The target is the DUF4806 domain-containing protein from Aquatica leii, or possibly one domain of it.

Target sequence: MEEQLQDEAKKKQLIIDLKKLGGEDTKKMIRRMLERLLTFKLGSMYTWDGARGKRVFGTLSISQVIKSACATTQRHNTTEDEVERFIKEWLRRAKERCIQTEKKKVCKCICMW

Starting minibinder sequence: PIAEIIPELLKILEEIIEQYEDMEKMTGDMSKEAKDLLKSLKKLYKKLQKKGSKITEQEFMALAMAGMKLLDAIAQ

The predicted pose of the binder on its target:
Amino acid sequence: MEEQLQDEAKKKQLIIDLKKLGGEDTKKMIRRMLERLLTFKLGSMYTWDGARGKRVFGTLSISQVIKSACATTQRHNTTEDEVERFIKEWLRRAKERCIQTEKKKVCKCICMW
Amino acid sequence: PIAEIIPELLKILEEIIEQYEDMEKMTGDMSKEAKDLLKSLKKLYKKLQKKGSKITEQEFMALAMAGMKLLDAIAQ
């Protein structure tokens, strides 16, 4: 995905597509964007700053795409600091959500036996 | 049917093992308990993968519970 975002035309199209997801507020909009772009597995490998040996999310092209989609949405009065805060929160919880999904899959197999 | 459920559990656990081995390599952010459980799960997985459809109910449940224990330890 990051290599594809070196193409400015693909970057602009992704911004348009992400803006169409909408949301009642900035937090929900960002959640929908992140869920479209990442699995919880992949998200669990990142933090914004690379804390605890994790990969850095803040320097990725995808983080700029999300910021651009949020900044051009007329419905919300959103700052970059707010966008960063919501992304950090989502990344922090991605591990827990990934684990719950995996537990559900194992539990389903037990129930089907 | 049992013939479909055994491969499905094995597939799920293979993905779990790969994911958390990769996470340990990349971050090292895994407790000793989680590392030990991952090692035990991988050993049990390899033993039971060879048995295929001959896996008993006891072995199936042991394998699934080993996966659940690993996931609980990682969640801490």

Nothing was measured in a lab, and every structure and outcome here is a computed prediction.

In trial 1, introducing Y20D/A64I into the binder greatly decreased its predicted affinity. Binder Y20, in helix 1, had hydrogen-bonded to target E102, while A64, in helix 3, lay against target I110. The variant could not be placed reliably, so its contacts were unknown. Aspartate might have repelled E102, or isoleucine might have crowded a space suited to alanine. The starting design remained the running best.

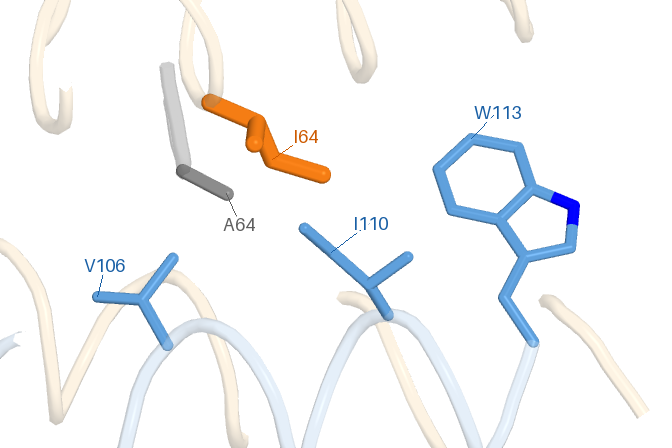
A64I beside target V106, I110 and W113, with the old side chain gray, the new one orange and target residues blue. In every panel, a dashed line is a polar contact in that particular model; only those that persist from model to model count as bonds in the text.

With I5M/Q19E in trial 2, the modelled complex seemed more loosely bound. Methionine at binder position 5 kept isoleucine's contacts with target C109 and M112. Binder Q19, however, had hydrogen-bonded to target E102, and glutamate replaced that bond with two negative charges close together. Repulsion was a plausible cause, and the pair was dropped.

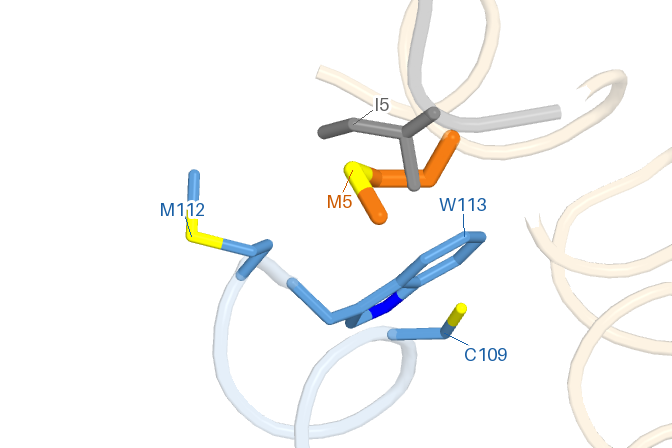
I5M beside target C109, M112 and W113.

In trial 3, the model said M23E/D29E strengthened the interface. Binder M23, in helix 1, had only grazed target S44, whereas E23 formed a salt bridge with target K95. In the following loop, E29 reached farther than aspartate and settled against target R52. Acids facing these basic residues probably outweighed the loss of a backbone hydrogen bond between binder I74 and target K95. Both mutations were carried forward.

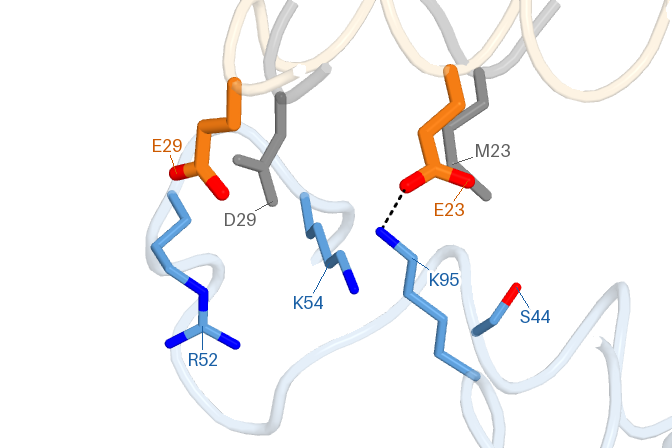
M23E and D29E with target S44, R52, K54 and K95.

According to the structural model, Q19H/K54G in trial 4 left binding essentially unaffected. Histidine did what glutamine had done, resting on target K41 and hydrogen-bonding to target E102. Binder position 54, in a loop, had no lasting contact with the target as either lysine or glycine. Neither mutation was kept.

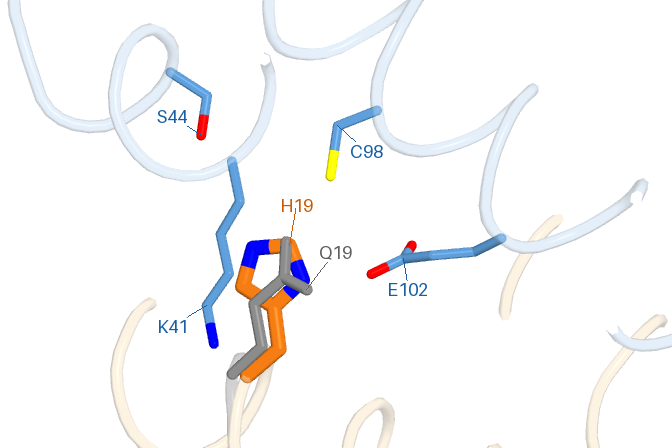
Q19H among target K41, S44, C98 and E102.

In trial 5, predicted binding by the E29D/E57Q variant resembled that of the running best. Shortening binder residue 29 weakened its contact with target R52, at little apparent cost. In helix 3, Q57 lay against target W113 as E57 had, suggesting that this contact did not need a charge. The running best stood.

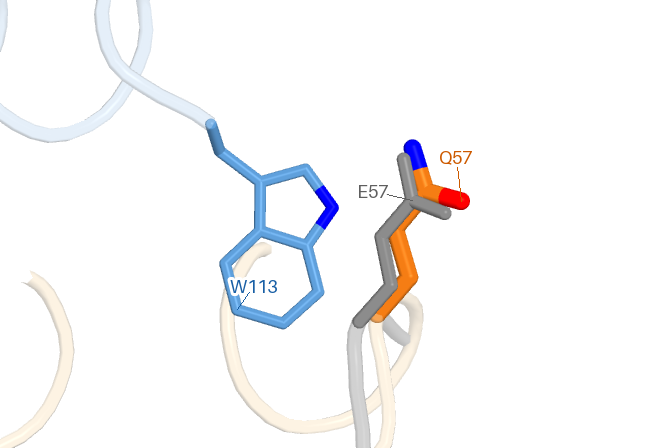
E57Q beside target W113.

On the prediction for trial 6, E23Y/L71Y would make binding much weaker. Binder E23 had supplied the salt bridge to target K95, and L71, in helix 3, had fitted against target E102 and K103. The variant's position on the target was too uncertain to read. Lost charge pairing or the bulk of either tyrosine could have been responsible, and both were discarded.

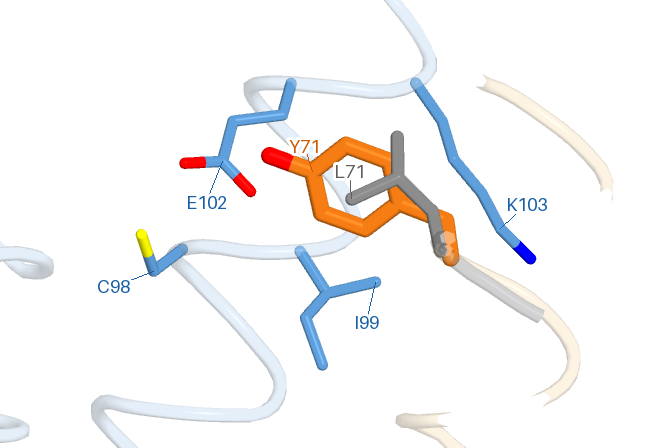
L71Y, laid onto the earlier design's pose, with target C98, I99, E102 and K103.

Introducing Q19H/T56S in trial 7 left the predicted affinity about the same. Binder H19 again preserved glutamine's contacts with target K41 and E102. Loop position 56 only brushed target W113, whether threonine or serine, so its methyl group seemed to matter little. The pair was not adopted.

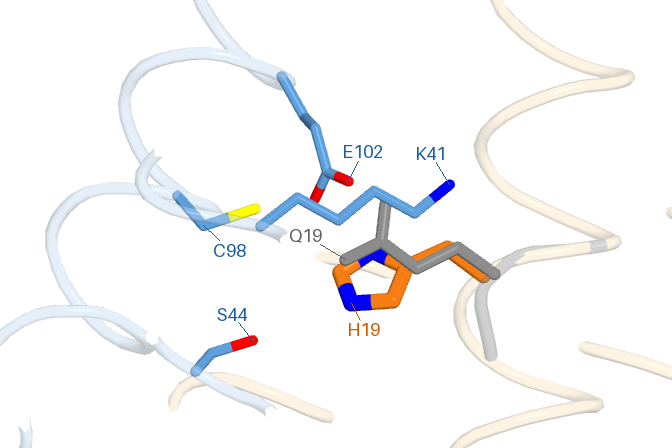
Q19H with target K41, S44, C98 and E102.

With E8R/I12V in trial 8, the modelled complex seemed about as tightly bound. In helix 1, binder E8 had touched target C109, while arginine lay on target M112 instead. The smaller V12 still reached target K105, as isoleucine had. Contacts were rearranged with no evident benefit, and the running best was unchanged.

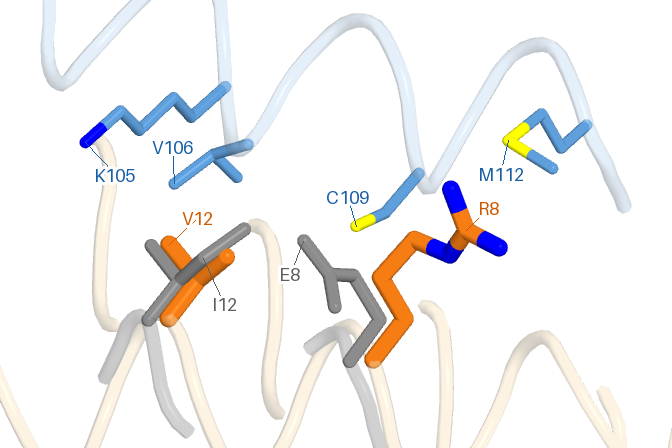
E8R and I12V with target K105, V106, C109 and M112.

In trial 9, the model said Y20L/L71M weakened the interface. Binder M71 kept leucine's contacts and added target I99 and V106. But L20, lacking tyrosine's reach and hydroxyl group, no longer held target E102, and binder Q19 lost its hydrogen bond to that residue too. The extra packing apparently could not pay for leaving this carboxylate without those partners. The pair was set aside.

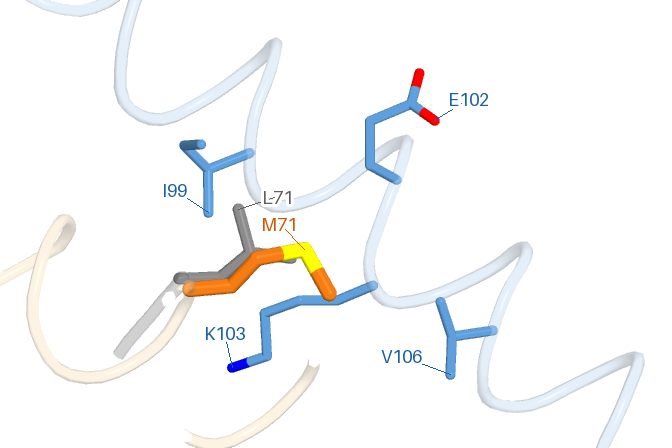
L71M among target I99, E102, K103 and V106.

According to the structural model, I2P/Q19H in trial 10 increased binding. Binder I2, in the N-terminal loop, had rested on target W113. Proline only skimmed target M112, but binder P1 and I5 now met W113. H19 kept glutamine's contacts with target K41 and E102. Since Q19H had twice appeared in neutral pairs, proline was the likelier contributor, perhaps by stiffening the terminus, though it was not tested alone. This became the running best.

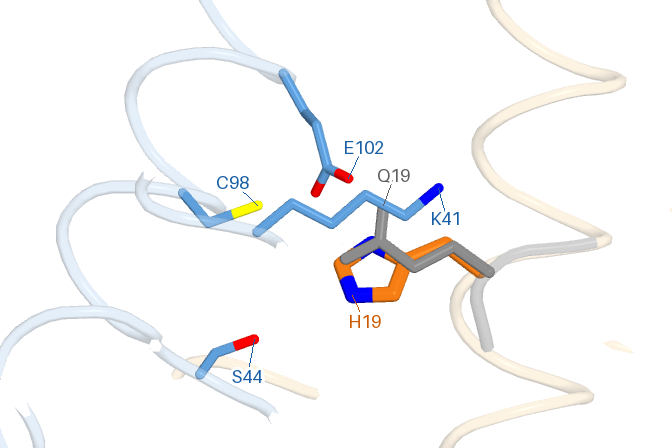
Q19H beside target K41, S44, C98 and E102.

In trial 11, predicted binding by the I5A/D22E variant surpassed that of the running best. Binder I5 had touched target C109, M112 and W113; alanine kept only M112, while binder P2 moved onto W113. Binder D22, in helix 1, had made no stable contact, but the longer glutamate lay on target M45 and formed a salt bridge with target R55. Binder H19 also met M45 and switched its hydrogen bond from target E102 to S44. Either the new charge pair or the resettled terminus could have helped, and both mutations were kept.

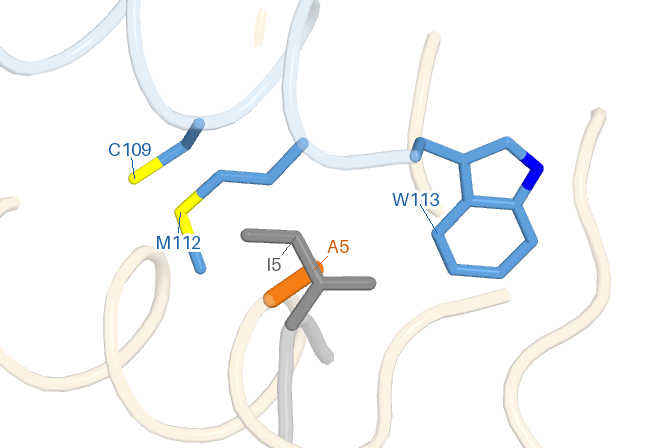
I5A with target C109, M112 and W113.

On the prediction for trial 12, E22W/M61I would make binding weaker. Tryptophan at binder position 22 still covered target M45 but could not form the salt bridge to target R55. In helix 3, binder M61 had reached target I110 and W113, and the shorter, branched isoleucine held neither. Either loss could explain the decline, and the variant was dropped.

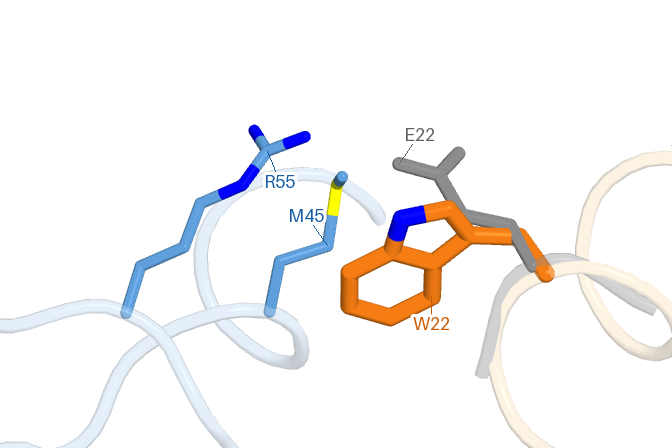
E22W beside target M45 and R55.

Introducing P2S/E29S in trial 13 decreased the predicted affinity. Binder P2 had contacted target M112 and W113, but serine retained only M112. Binder E29 by now formed a salt bridge with target R52, which the short, neutral S29 could not replace. Both serines thus gave up a contact, and neither was kept.

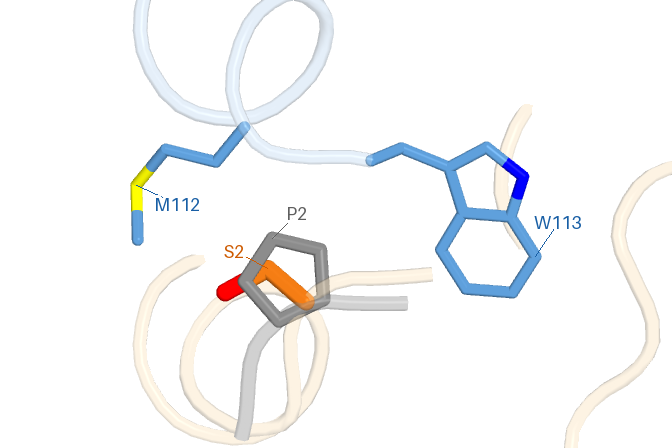
P2S with target M112 and W113.

With P2A/H19E in trial 14, the modelled complex seemed far more loosely bound. Binder A2 kept target W113 but lost M112. E19 gained a salt bridge to target K41, yet surrendered histidine's contacts with target S44 and M45 and sat close to the negative E102. Binder E22 also lost its bridge to target R55. Together with trial 2, this suggested that an acid suited position 19 poorly, even with a lysine nearby. The running best stood.

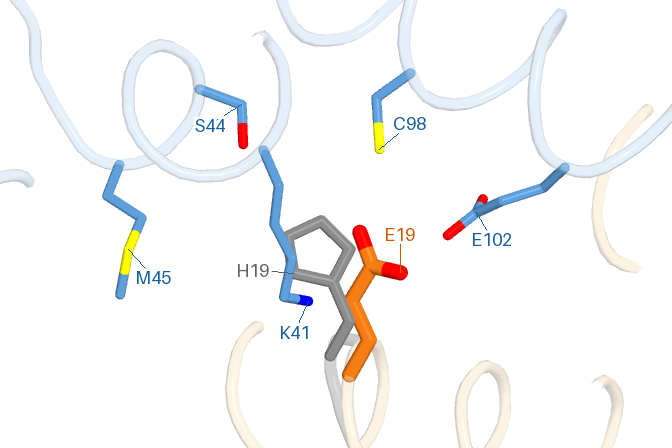
H19E among target K41, S44, M45, C98 and E102.

In trial 15, the model said I12V/I74L weakened the interface. Binder V12 still lay on target K105, and position 74, in helix 3, remained at the fringe of target K95 and I99. These nearly unchanged contacts did not explain the result, although binder P1 and P2 lost some packing farther away. The pair was discarded.

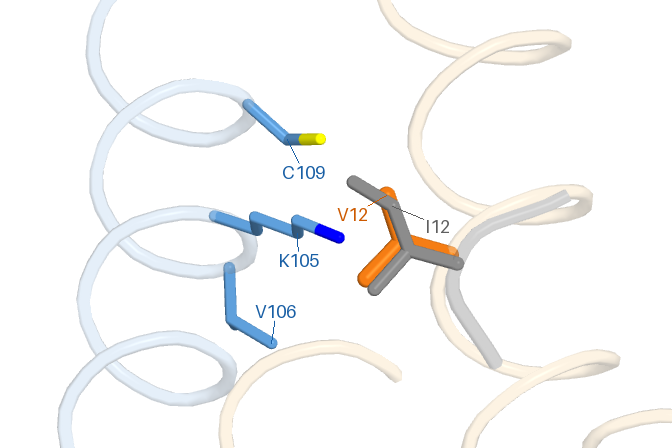
I12V with target K105, V106 and C109.

According to the structural model, E4Q/I12L in trial 16 left binding largely unaffected. Binder Q4, in helix 1, lay more fully against target M112 than glutamate had, and L12 added target V106 to its contact with K105. Losses at binder P1, P2 and E8 may have offset these gains. Neither mutation was carried forward.

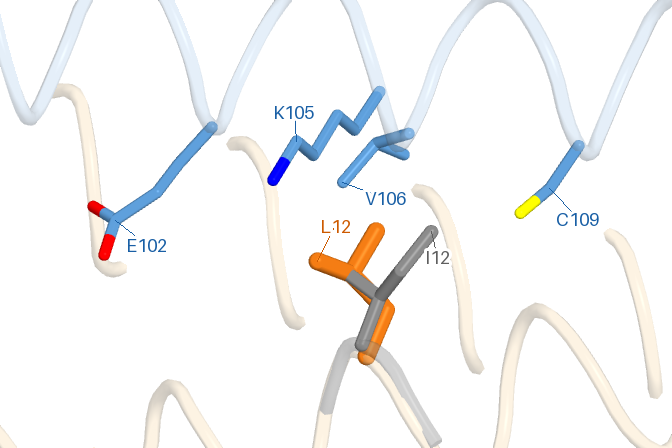
I12L with target E102, K105, V106 and C109.

In trial 17, predicted binding by the E29L/E57Y variant trailed that of the running best. Binder Y57 contacted target W113 as glutamate had. L29 still rested against target R52 but offered no charge for a salt bridge, suggesting that touching this arginine was worth less than pairing with it. The variant was set aside.

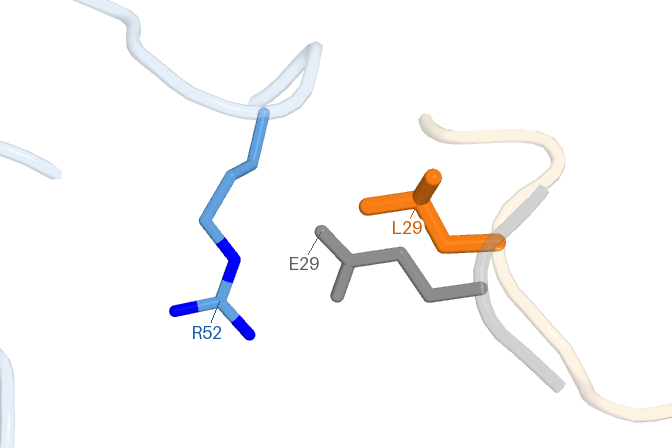
E29L beside target R52.

On the prediction for trial 18, E8D/E22M would make binding weaker. Binder E8 had lain on target C109, which the shorter aspartate hardly reached. M22, like the earlier tryptophan, kept target M45 but lost the salt bridge to R55. The repeated pattern pointed to a need for both length and negative charge at position 22, and the running best was retained.

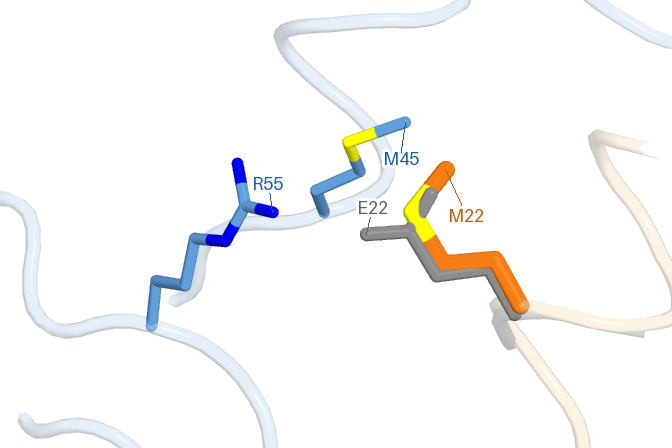
E22M beside target M45 and R55.

Introducing I12V/E29D in trial 19 decreased the predicted affinity. Binder V12 kept target K105, but D29 fell short of a salt bridge with target R52, and binder E22 lost its bridge to target R55. E29D may have been tolerated in trial 5 because E29 had not yet formed its bridge. Valine could also have contributed, having appeared in one neutral pair and now two weaker ones. Neither mutation was kept.

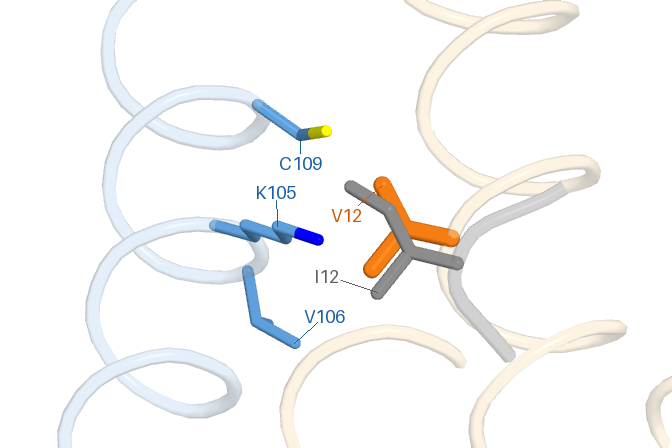
I12V beside target K105, V106 and C109.

The overall best was the design from trial 11, carrying I2P/I5A/Q19H/D22E/M23E/D29E. It was predicted to bind far better than the starting design, with a confidently modelled interface.

Final sequence: PPAEAIPELLKILEEIIEHYEEEEKMTGEMSKEAKDLLKSLKKLYKKLQKKGSKITEQEFMALAMAGMKLLDAIAQ

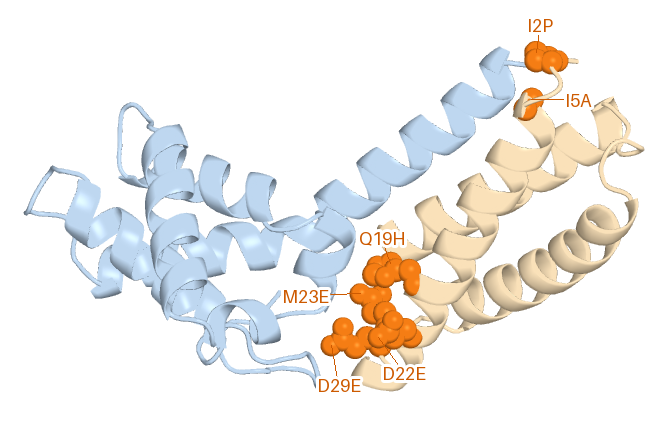
The final complex, with the target pale blue, the binder pale orange and side chains that differ from the start as orange spheres.

Because mutations came in pairs, each preference was an inference. The predictions favored glutamates at binder positions 22, 23 and 29, long and acidic enough to pair with target R55, K95 and R52. Around target E102, they favored hydrogen-bonding side chains without negative charge: tyrosine at binder position 20, and histidine or glutamine at 19.

Against the largely nonpolar patch of target C109, I110, M112 and W113, the predictions favored proline at binder position 2, accommodated alanine at 5, and retained methionine at 61 and alanine at 64. Binder I12 and L71 packed farther along the same target helix, while I6, L9, F60, M68 and the salt bridge from D72 to target K103 contributed contacts that were never tested by mutation. The predictions argued against an acid at binder position 19, losing the tyrosine at 20, shortening or neutralizing the key glutamates, and, less certainly, adding bulk at 64 or 71.